# Shaping a nanobody against a DUF5348 protein

The nanobody in this example covers a face of β-strands, rich in aromatic side chains and bordered by loops and a short helix, on a DUF5348 domain-containing protein from Bacillaceae. All structures and binding effects described here are inferred by computation, not observed in experiments.

The target sequence, possibly one domain of the protein, is: MNHQRKYLWYYKDYGCWIKVEGDYARAMNPGESFNLRLDKELSVPCHLKLAEQQLWYVEIGLNQVKLNLRMNEVYEIEN

The starting nanobody (VHH) is: EVQLVESGGGLVQTGDSLRLSCAASGSISSSDPMAWFRQAPGKQRELVARVIDDDDRAYADFAKVRFTISRDTAKQTVYLQMSSLRPEDTAVYYCAVISISRVYWGQGTQVTVSS

Co-folded model of the target and the binder:
Amino acid sequence: MNHQRKYLWYYKDYGCWIKVEGDYARAMNPGESFNLRLDKELSVPCHLKLAEQQLWYVEIGLNQVKLNLRMNEVYEIEN
Amino acid sequence: EVQLVESGGGLVQTGDSLRLSCAASGSISSSDPMAWFRQAPGKQRELVARVIDDDDRAYADFAKVRFTISRDTAKQTVYLQMSSLRPEDTAVYYCAVISISRVYWGQGTQVTVSS
Repeated sequence: MNHQRKYLWYYKDYGCWIKVEGDYARAMNPGESFNLRLDKELSVPCHLKLAEQQLWYVEIGLNQVKLNLRMNEVYEIEN
Repeated sequence: EVQLVESGGGLVQTGDSLRLSCAASGSISSSDPMAWFRQAPGKQRELVARVIDDDDRAYADFAKVRFTISRDTAKQTVYLQMSSLRPEDTAVYYCAVISISRVYWGQGTQVTVSS
């Protein structure tokens, strides 16, 4: 149903990551789940985490592999 | 209320350069990202680049080499310098301002790159 491309990027003023989709933007909370796009054909399920000292990362899959998010990157995501 | 006006689009040849501009009216925070998106016929609107300030810019993969985004905070204006243009860059280019809760869109400016 939802065919709009969705993006996740850092909102420096509020110290959080936001999901951007069409006319809509909202802050993402630690613990929220989404699929992270790694390439054209590959997305992986993950959830957002915040560690001490404002370290944002995602935990990927059942083994909870950690991937740090770079604040100057834009990520494409899926729900 | 924020309104965005794009300019600088047009018809160019393969290999040309083109600079897009977008001015925001109304109050925006200097910390709200500004961005360029594009939509080619029959395709979904896609991010080209976004900028917060001189040290915080991000690009889609296809744009990393050929496009440069920049911002003049005092003028509330974002620019997209496009070089080495190709026919696949043909699209309507949209300016956006992203707040914590919503995205403001311009009406778009057409860029057409002929072979």

Numbering is sequential along each chain and follows no antibody scheme. The binder's CDR1 loop meets target Y11 and D13, CDR2 reaches target W9, K12 and the loop around V74, and CDR3 crosses the aromatic face and runs beside target G22 to A25. The framework adds contacts with target H3, R5 and Y7.

Each candidate is made from, and compared with, the template, meaning the best design so far. Residues belong to the binder unless marked as the target's.

## The aromatic face

Candidate 1 combines S99→T and I100→P in CDR3. S99 grazes target Y11, I18 and A25, while I100 rests on target Y11 and Y14. The pair improves predicted affinity and becomes the template. T99 stays marginal, P100 meets the same tyrosines, and S101 loses its backbone hydrogen bond to target A25. These contacts do not explain the gain, and neither edit can be credited alone.

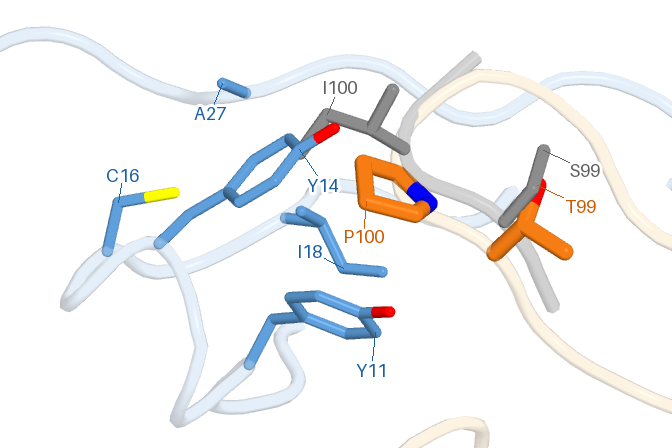
I100→P and S99→T are shown near target Y11, Y14 and I18, with old side chains gray, new ones orange and target residues blue. Throughout, dashed lines are the polar contacts of just the one model drawn; a bond that most other predictions lack is treated as absent in the text.

Candidate 2 makes R50→H in CDR2 and I98→W in CDR3. Both old residues lie against target W9, and R50 also touches target V74 and hydrogen-bonds to the backbone of target N72. The modelled grip loosens greatly, so the template stands. H50 retains only target V74, while W98 spreads over target Y7, W9, V20 and V74. Losing the arginine's contacts, crowding the face with tryptophan, or both could be responsible.

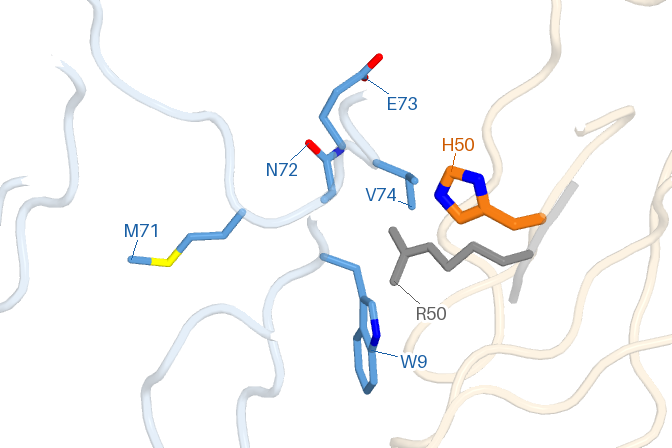
R50→H is shown with target W9 and M71 to V74.

Candidate 3 makes P33→A in CDR1, where proline touches target W9 and Y11. With this edit, the nanobody is expected to bind better, and it becomes the template. A33 keeps target W9, while S31 gains contact with target Y11, D56 with target N72, and I98 with target V20. A smaller, less constrained residue may let the surrounding loops settle.

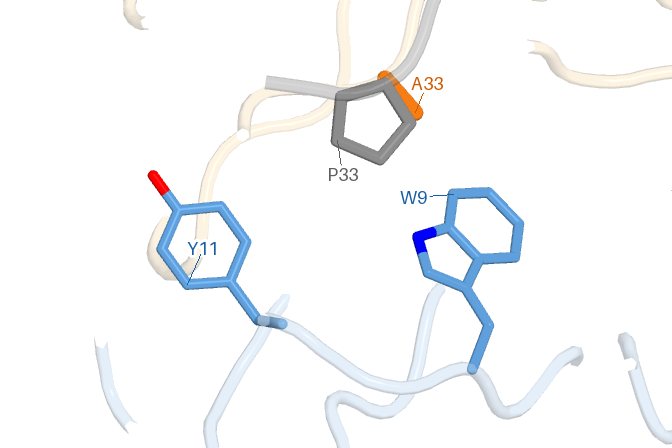
P33→A is shown beside target W9 and Y11.

Candidate 4 makes S101→R in CDR3, where serine only brushes target A25. The computed consequence for complex formation is essentially nil, and serine stays. Arginine makes equally scant contact, suggesting that its charge finds no partner.

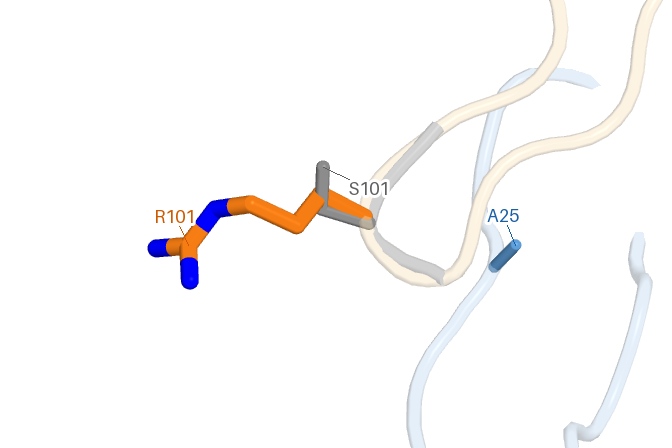
S101→R is shown beside target A25.

Candidate 5 pairs A33→W in CDR1 with D56→N in CDR2, replacing residues that touch target W9 and N72, respectively. Predicted affinity weakens, and the pair is dropped. W33 keeps target W9 and hydrogen-bonds to the backbone of target Y10, but N56 has no lasting contact and E46 loses its salt bridge to target R5. The large ring may shift the binder, although the effects of the edits cannot be separated.

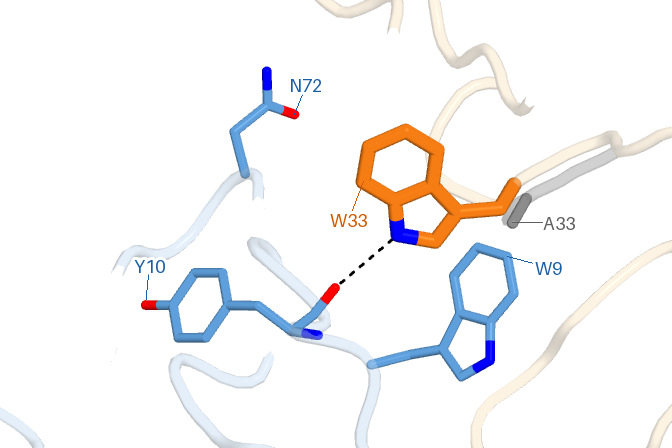
A33→W is shown with target W9, Y10 and N72.

## The CDR2 rim

Candidate 6 makes D55→E, lengthening an acidic side chain that skims target N72. The predicted grip neither tightens nor loosens appreciably, and D55 remains. E55 makes no steady contact, which suggests a peripheral position.

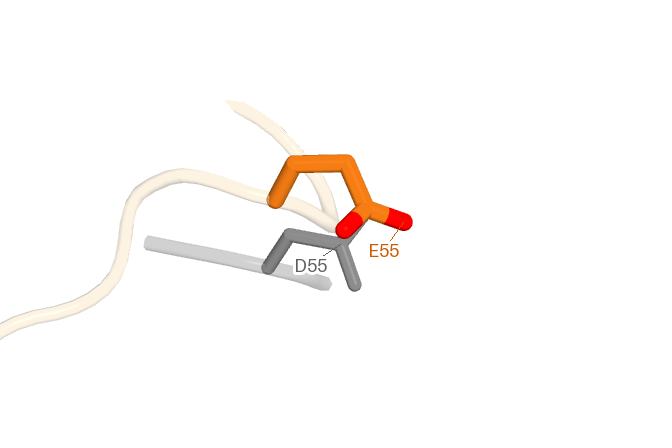
D55→E is shown with no target residue near enough to draw.

## The loops around target W9, Y11 and Y14

Candidate 7 makes P100→W in CDR3, where proline sits against target Y11 and Y14. This nanobody is predicted to bind better and becomes the template. W100 covers the same tyrosines, S101 recovers its backbone bond to target A25, R102 meets target Y24, and A58 meets target E73. Tryptophan suits an aromatic patch, but release from proline's backbone constraint may be what lets CDR3 align with the target strand.

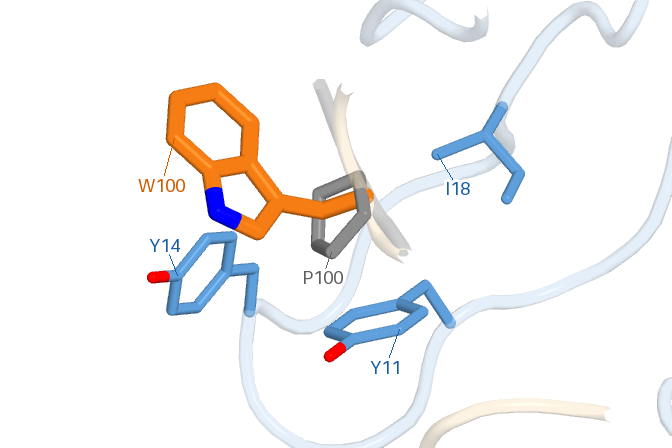
P100→W is shown with target Y11, Y14 and I18.

Candidate 8 makes A33→L, enlarging the CDR1 side chain that rests on target W9. The consequence for complex formation is a large predicted loss, so alanine stays. L33 still touches target W9, but D56 and A58 lose their hold on target N72 to V74. Extra bulk plausibly displaces CDR2. Shape probably matters too, since the candidate carrying the larger W33 suffers less.

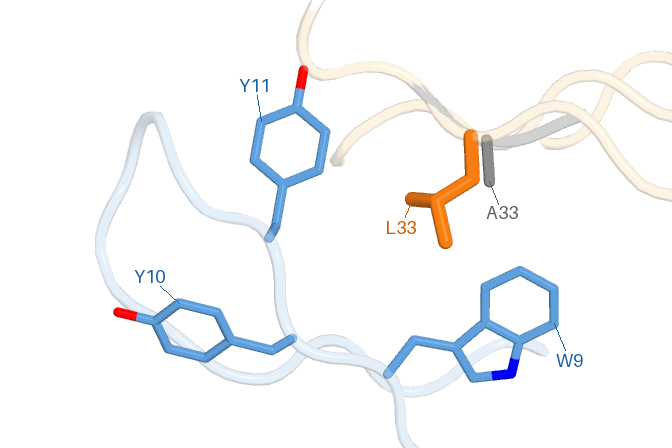
A33→L is shown beside target W9, Y10 and Y11.

Candidate 9 makes S101→Q, at a residue now bonded through its backbone to target A25. The edit leaves predicted affinity about as it is and is not kept. Q101 forms the same bond, which requires no side-chain atoms.

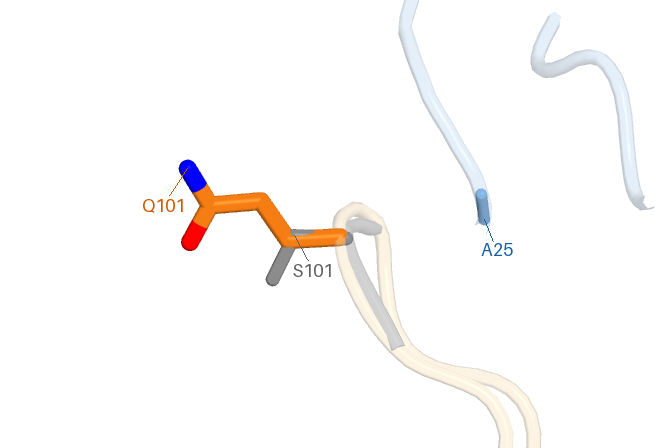
S101→Q is shown beside target A25.

Candidate 10 makes W100→Y, exchanging the ring that lies on target Y11 and Y14. The modelled grip is much the same, and W100 remains. Y100 keeps these partners and also reaches target C16, I18 and A27. A wider footprint, then, need not strengthen predicted binding.

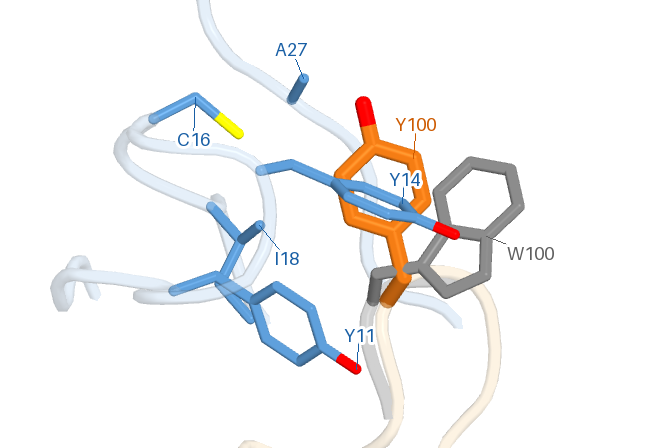
W100→Y is shown with target Y11, Y14, C16, I18 and A27.

Candidate 11 combines S29→T in CDR1 with I98→R in CDR3. S29 hydrogen-bonds to target D13, and I98 nestles against target W9 and V20. With both edits, the nanobody is expected to bind far worse, and neither is kept. T29 loses the bond. R98 extends to target Y11 and I18 and bonds to the backbone of target Y10, while CDR3 loses contacts with target Y24 and A25. Burying a charge among hydrophobic side chains is a likely cost, though T29 may contribute.

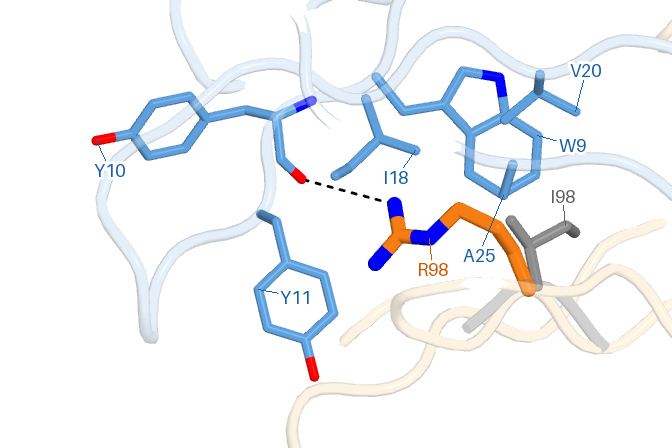
I98→R is shown among target W9, Y10, Y11, I18 and V20.

## The helix and the adjoining strands

Candidate 12 pairs D53→G in CDR2 with S101→R in CDR3. D53 forms a salt bridge with target K12, and S101 bonds to the backbone of target A25. Computed complex formation shows no real difference, so the template stands. G53 makes no steady contact, while R101 preserves the backbone bond. The salt bridge may be worth little, as is common for ion pairs exposed to water.

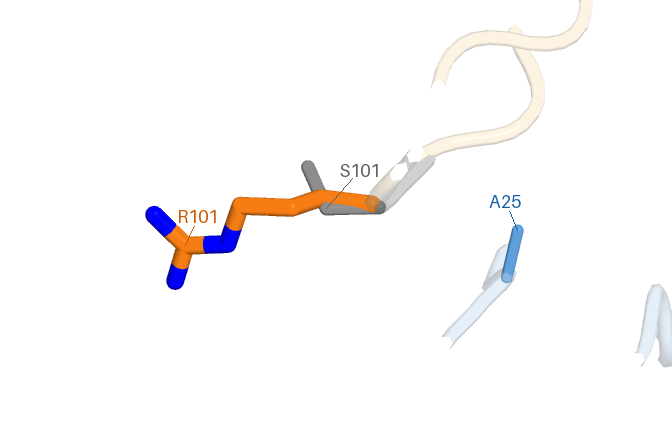
S101→R is shown next to target A25.

Candidate 13 makes W100→I, replacing the ring on target Y11 and Y14 with the starting residue. Predicted affinity is essentially unchanged, and W100 stays. Isoleucine touches the same tyrosines, suggesting that candidate 7 benefits more from removing proline than from adding an aromatic ring.

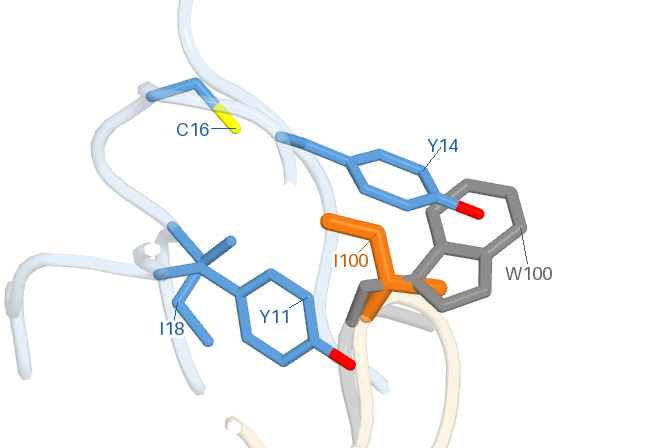
W100→I is shown with target Y11, Y14, C16 and I18.

Candidate 14 combines W100→I, over the same tyrosines, with R57→Q in CDR2, where arginine grazes target N72. The predicted grip holds about level, and the template is retained. Each new residue reproduces its predecessor's contacts, so the charge at position 57 appears dispensable.

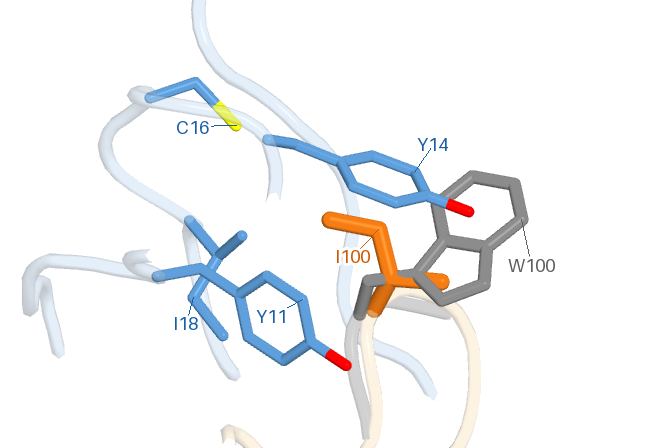
W100→I is shown near target Y11, Y14, C16 and I18.

Candidate 15 makes T99→I in CDR3, where threonine lightly touches target Y11, I18 and A25. The resulting nanobody is predicted to bind worse and is set aside. I99 has no steady target contact, S29 and D32 lose their hydrogen bonds to target D13 and Y11, and D53 approaches the like charge of target D13. Threonine may act indirectly, its small polar side chain helping to position the neighbouring loops.

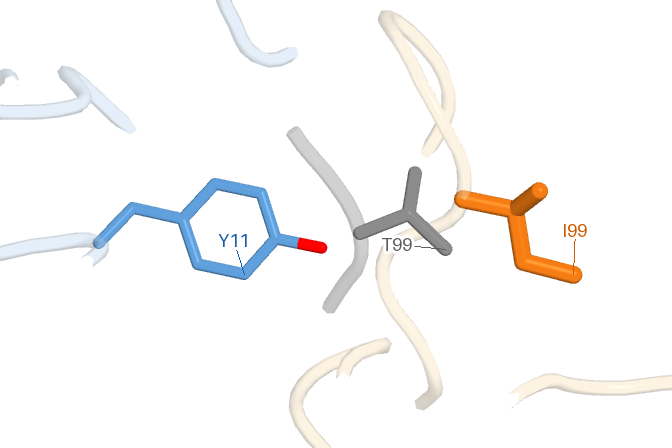
T99→I is shown beside target Y11.

Candidate 16 makes V103→Y in CDR3. Valine lies along target G22, D23 and Y24, with a backbone hydrogen bond to target D23. The result for complex formation is a large computed loss, and valine stays. Y103 adds contact with target V20 but gives up that bond, and the bond from S101 to target A25 also disappears. The bulky ring probably pries the paired backbones apart.

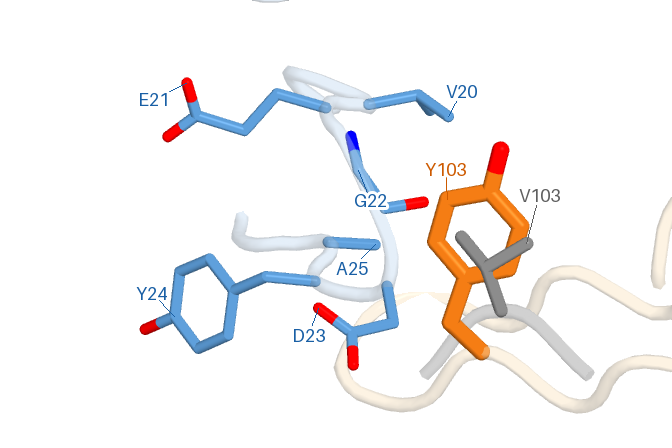
V103→Y is shown along target V20 to A25.

## The CDR1 polar contacts

Candidate 17 makes D32→Y, replacing an aspartate that hydrogen-bonds to target Y11. The edit weakens predicted affinity and is dropped. Y32 bonds to that tyrosine through its backbone instead. S31 gains hydrogen bonds, but S29 loses target D13, A33 loses target W9, and D56 loses target N72. CDR1 seems to rearrange around the ring at a net cost.

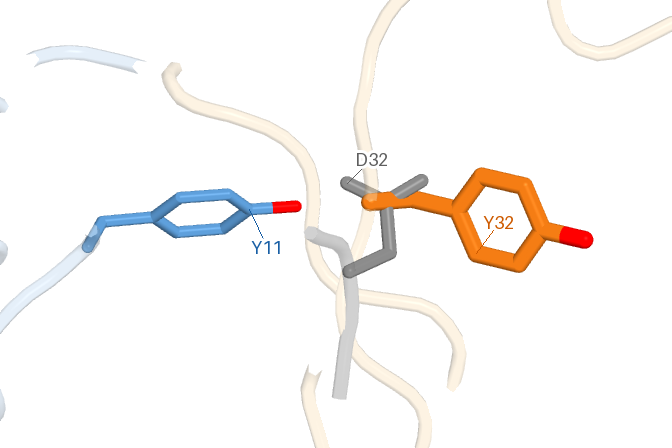
D32→Y is shown beside target Y11.

Candidate 18 combines S29→T and S31→K. Both serines hydrogen-bond to target D13, and S31 also leans on target Y11 and D13. The modelled grip loosens, so the serines stay. T29 makes no steady contact, while K31 touches target D13 and bonds through its backbone to target Y11. The hydrogen bonds to target D13 vanish, and lysine forms no salt bridge in exchange. Short hydroxyl side chains may fit this site better, though neither edit is tested alone.

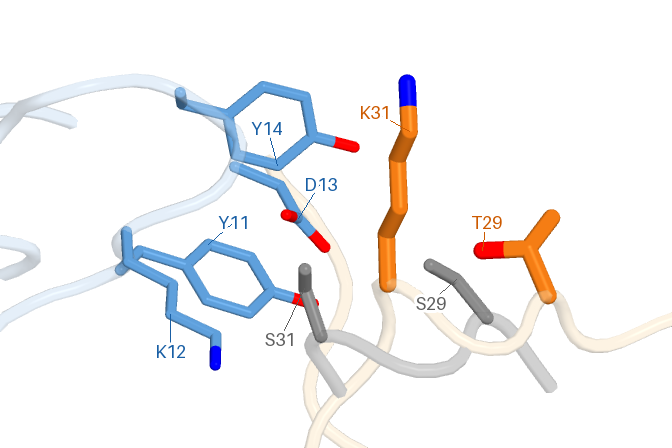
S31→K and S29→T are shown with target Y11, K12, D13 and Y14.

## The whole interface

The best design is candidate 7, which carries P33→A, S99→T and I100→W relative to the start. It is predicted to bind far better than the starting nanobody, and its interface is modelled with confidence.

Its sequence is: EVQLVESGGGLVQTGDSLRLSCAASGSISSSDAMAWFRQAPGKQRELVARVIDDDDRAYADFAKVRFTISRDTAKQTVYLQMSSLRPEDTAVYYCAVITWSRVYWGQGTQVTVSS

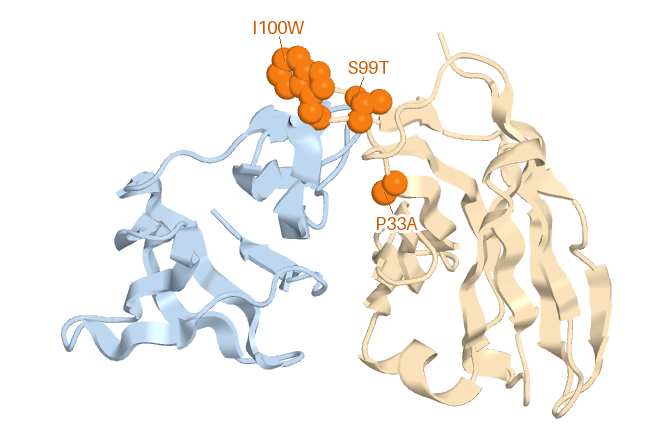
The final complex is shown with the target pale blue, the binder pale orange, and the changed side chains A33, T99 and W100 as orange spheres.

The predictions favor a binder that covers the aromatic face without crowding it. Around target W9, they prefer alanine at position 33 and support keeping I98 and R50, although those two are changed only in paired edits. Over target Y11 and Y14, position 100 accepts tryptophan, tyrosine or isoleucine about equally, with proline less suitable. Threonine at 99 appears to support the loop arrangement, and compact valine at 103 preserves backbone pairing with target D23 and A25.

Near target Y11 and D13, the predictions favor keeping the short polar residues S29, S31 and D32. Framework residues F37, Q44, E46, L47 and W105 also line the interface but remain untested, while positions 53, 55, 57 and 101 tolerate the edits tried without benefit. The changes to avoid are bulk at 32, 33 or 103, isoleucine at 99, and probably a charge or large ring at 98. On this surface, a larger side chain often adds contacts locally while costing others elsewhere, and predicted affinity falls.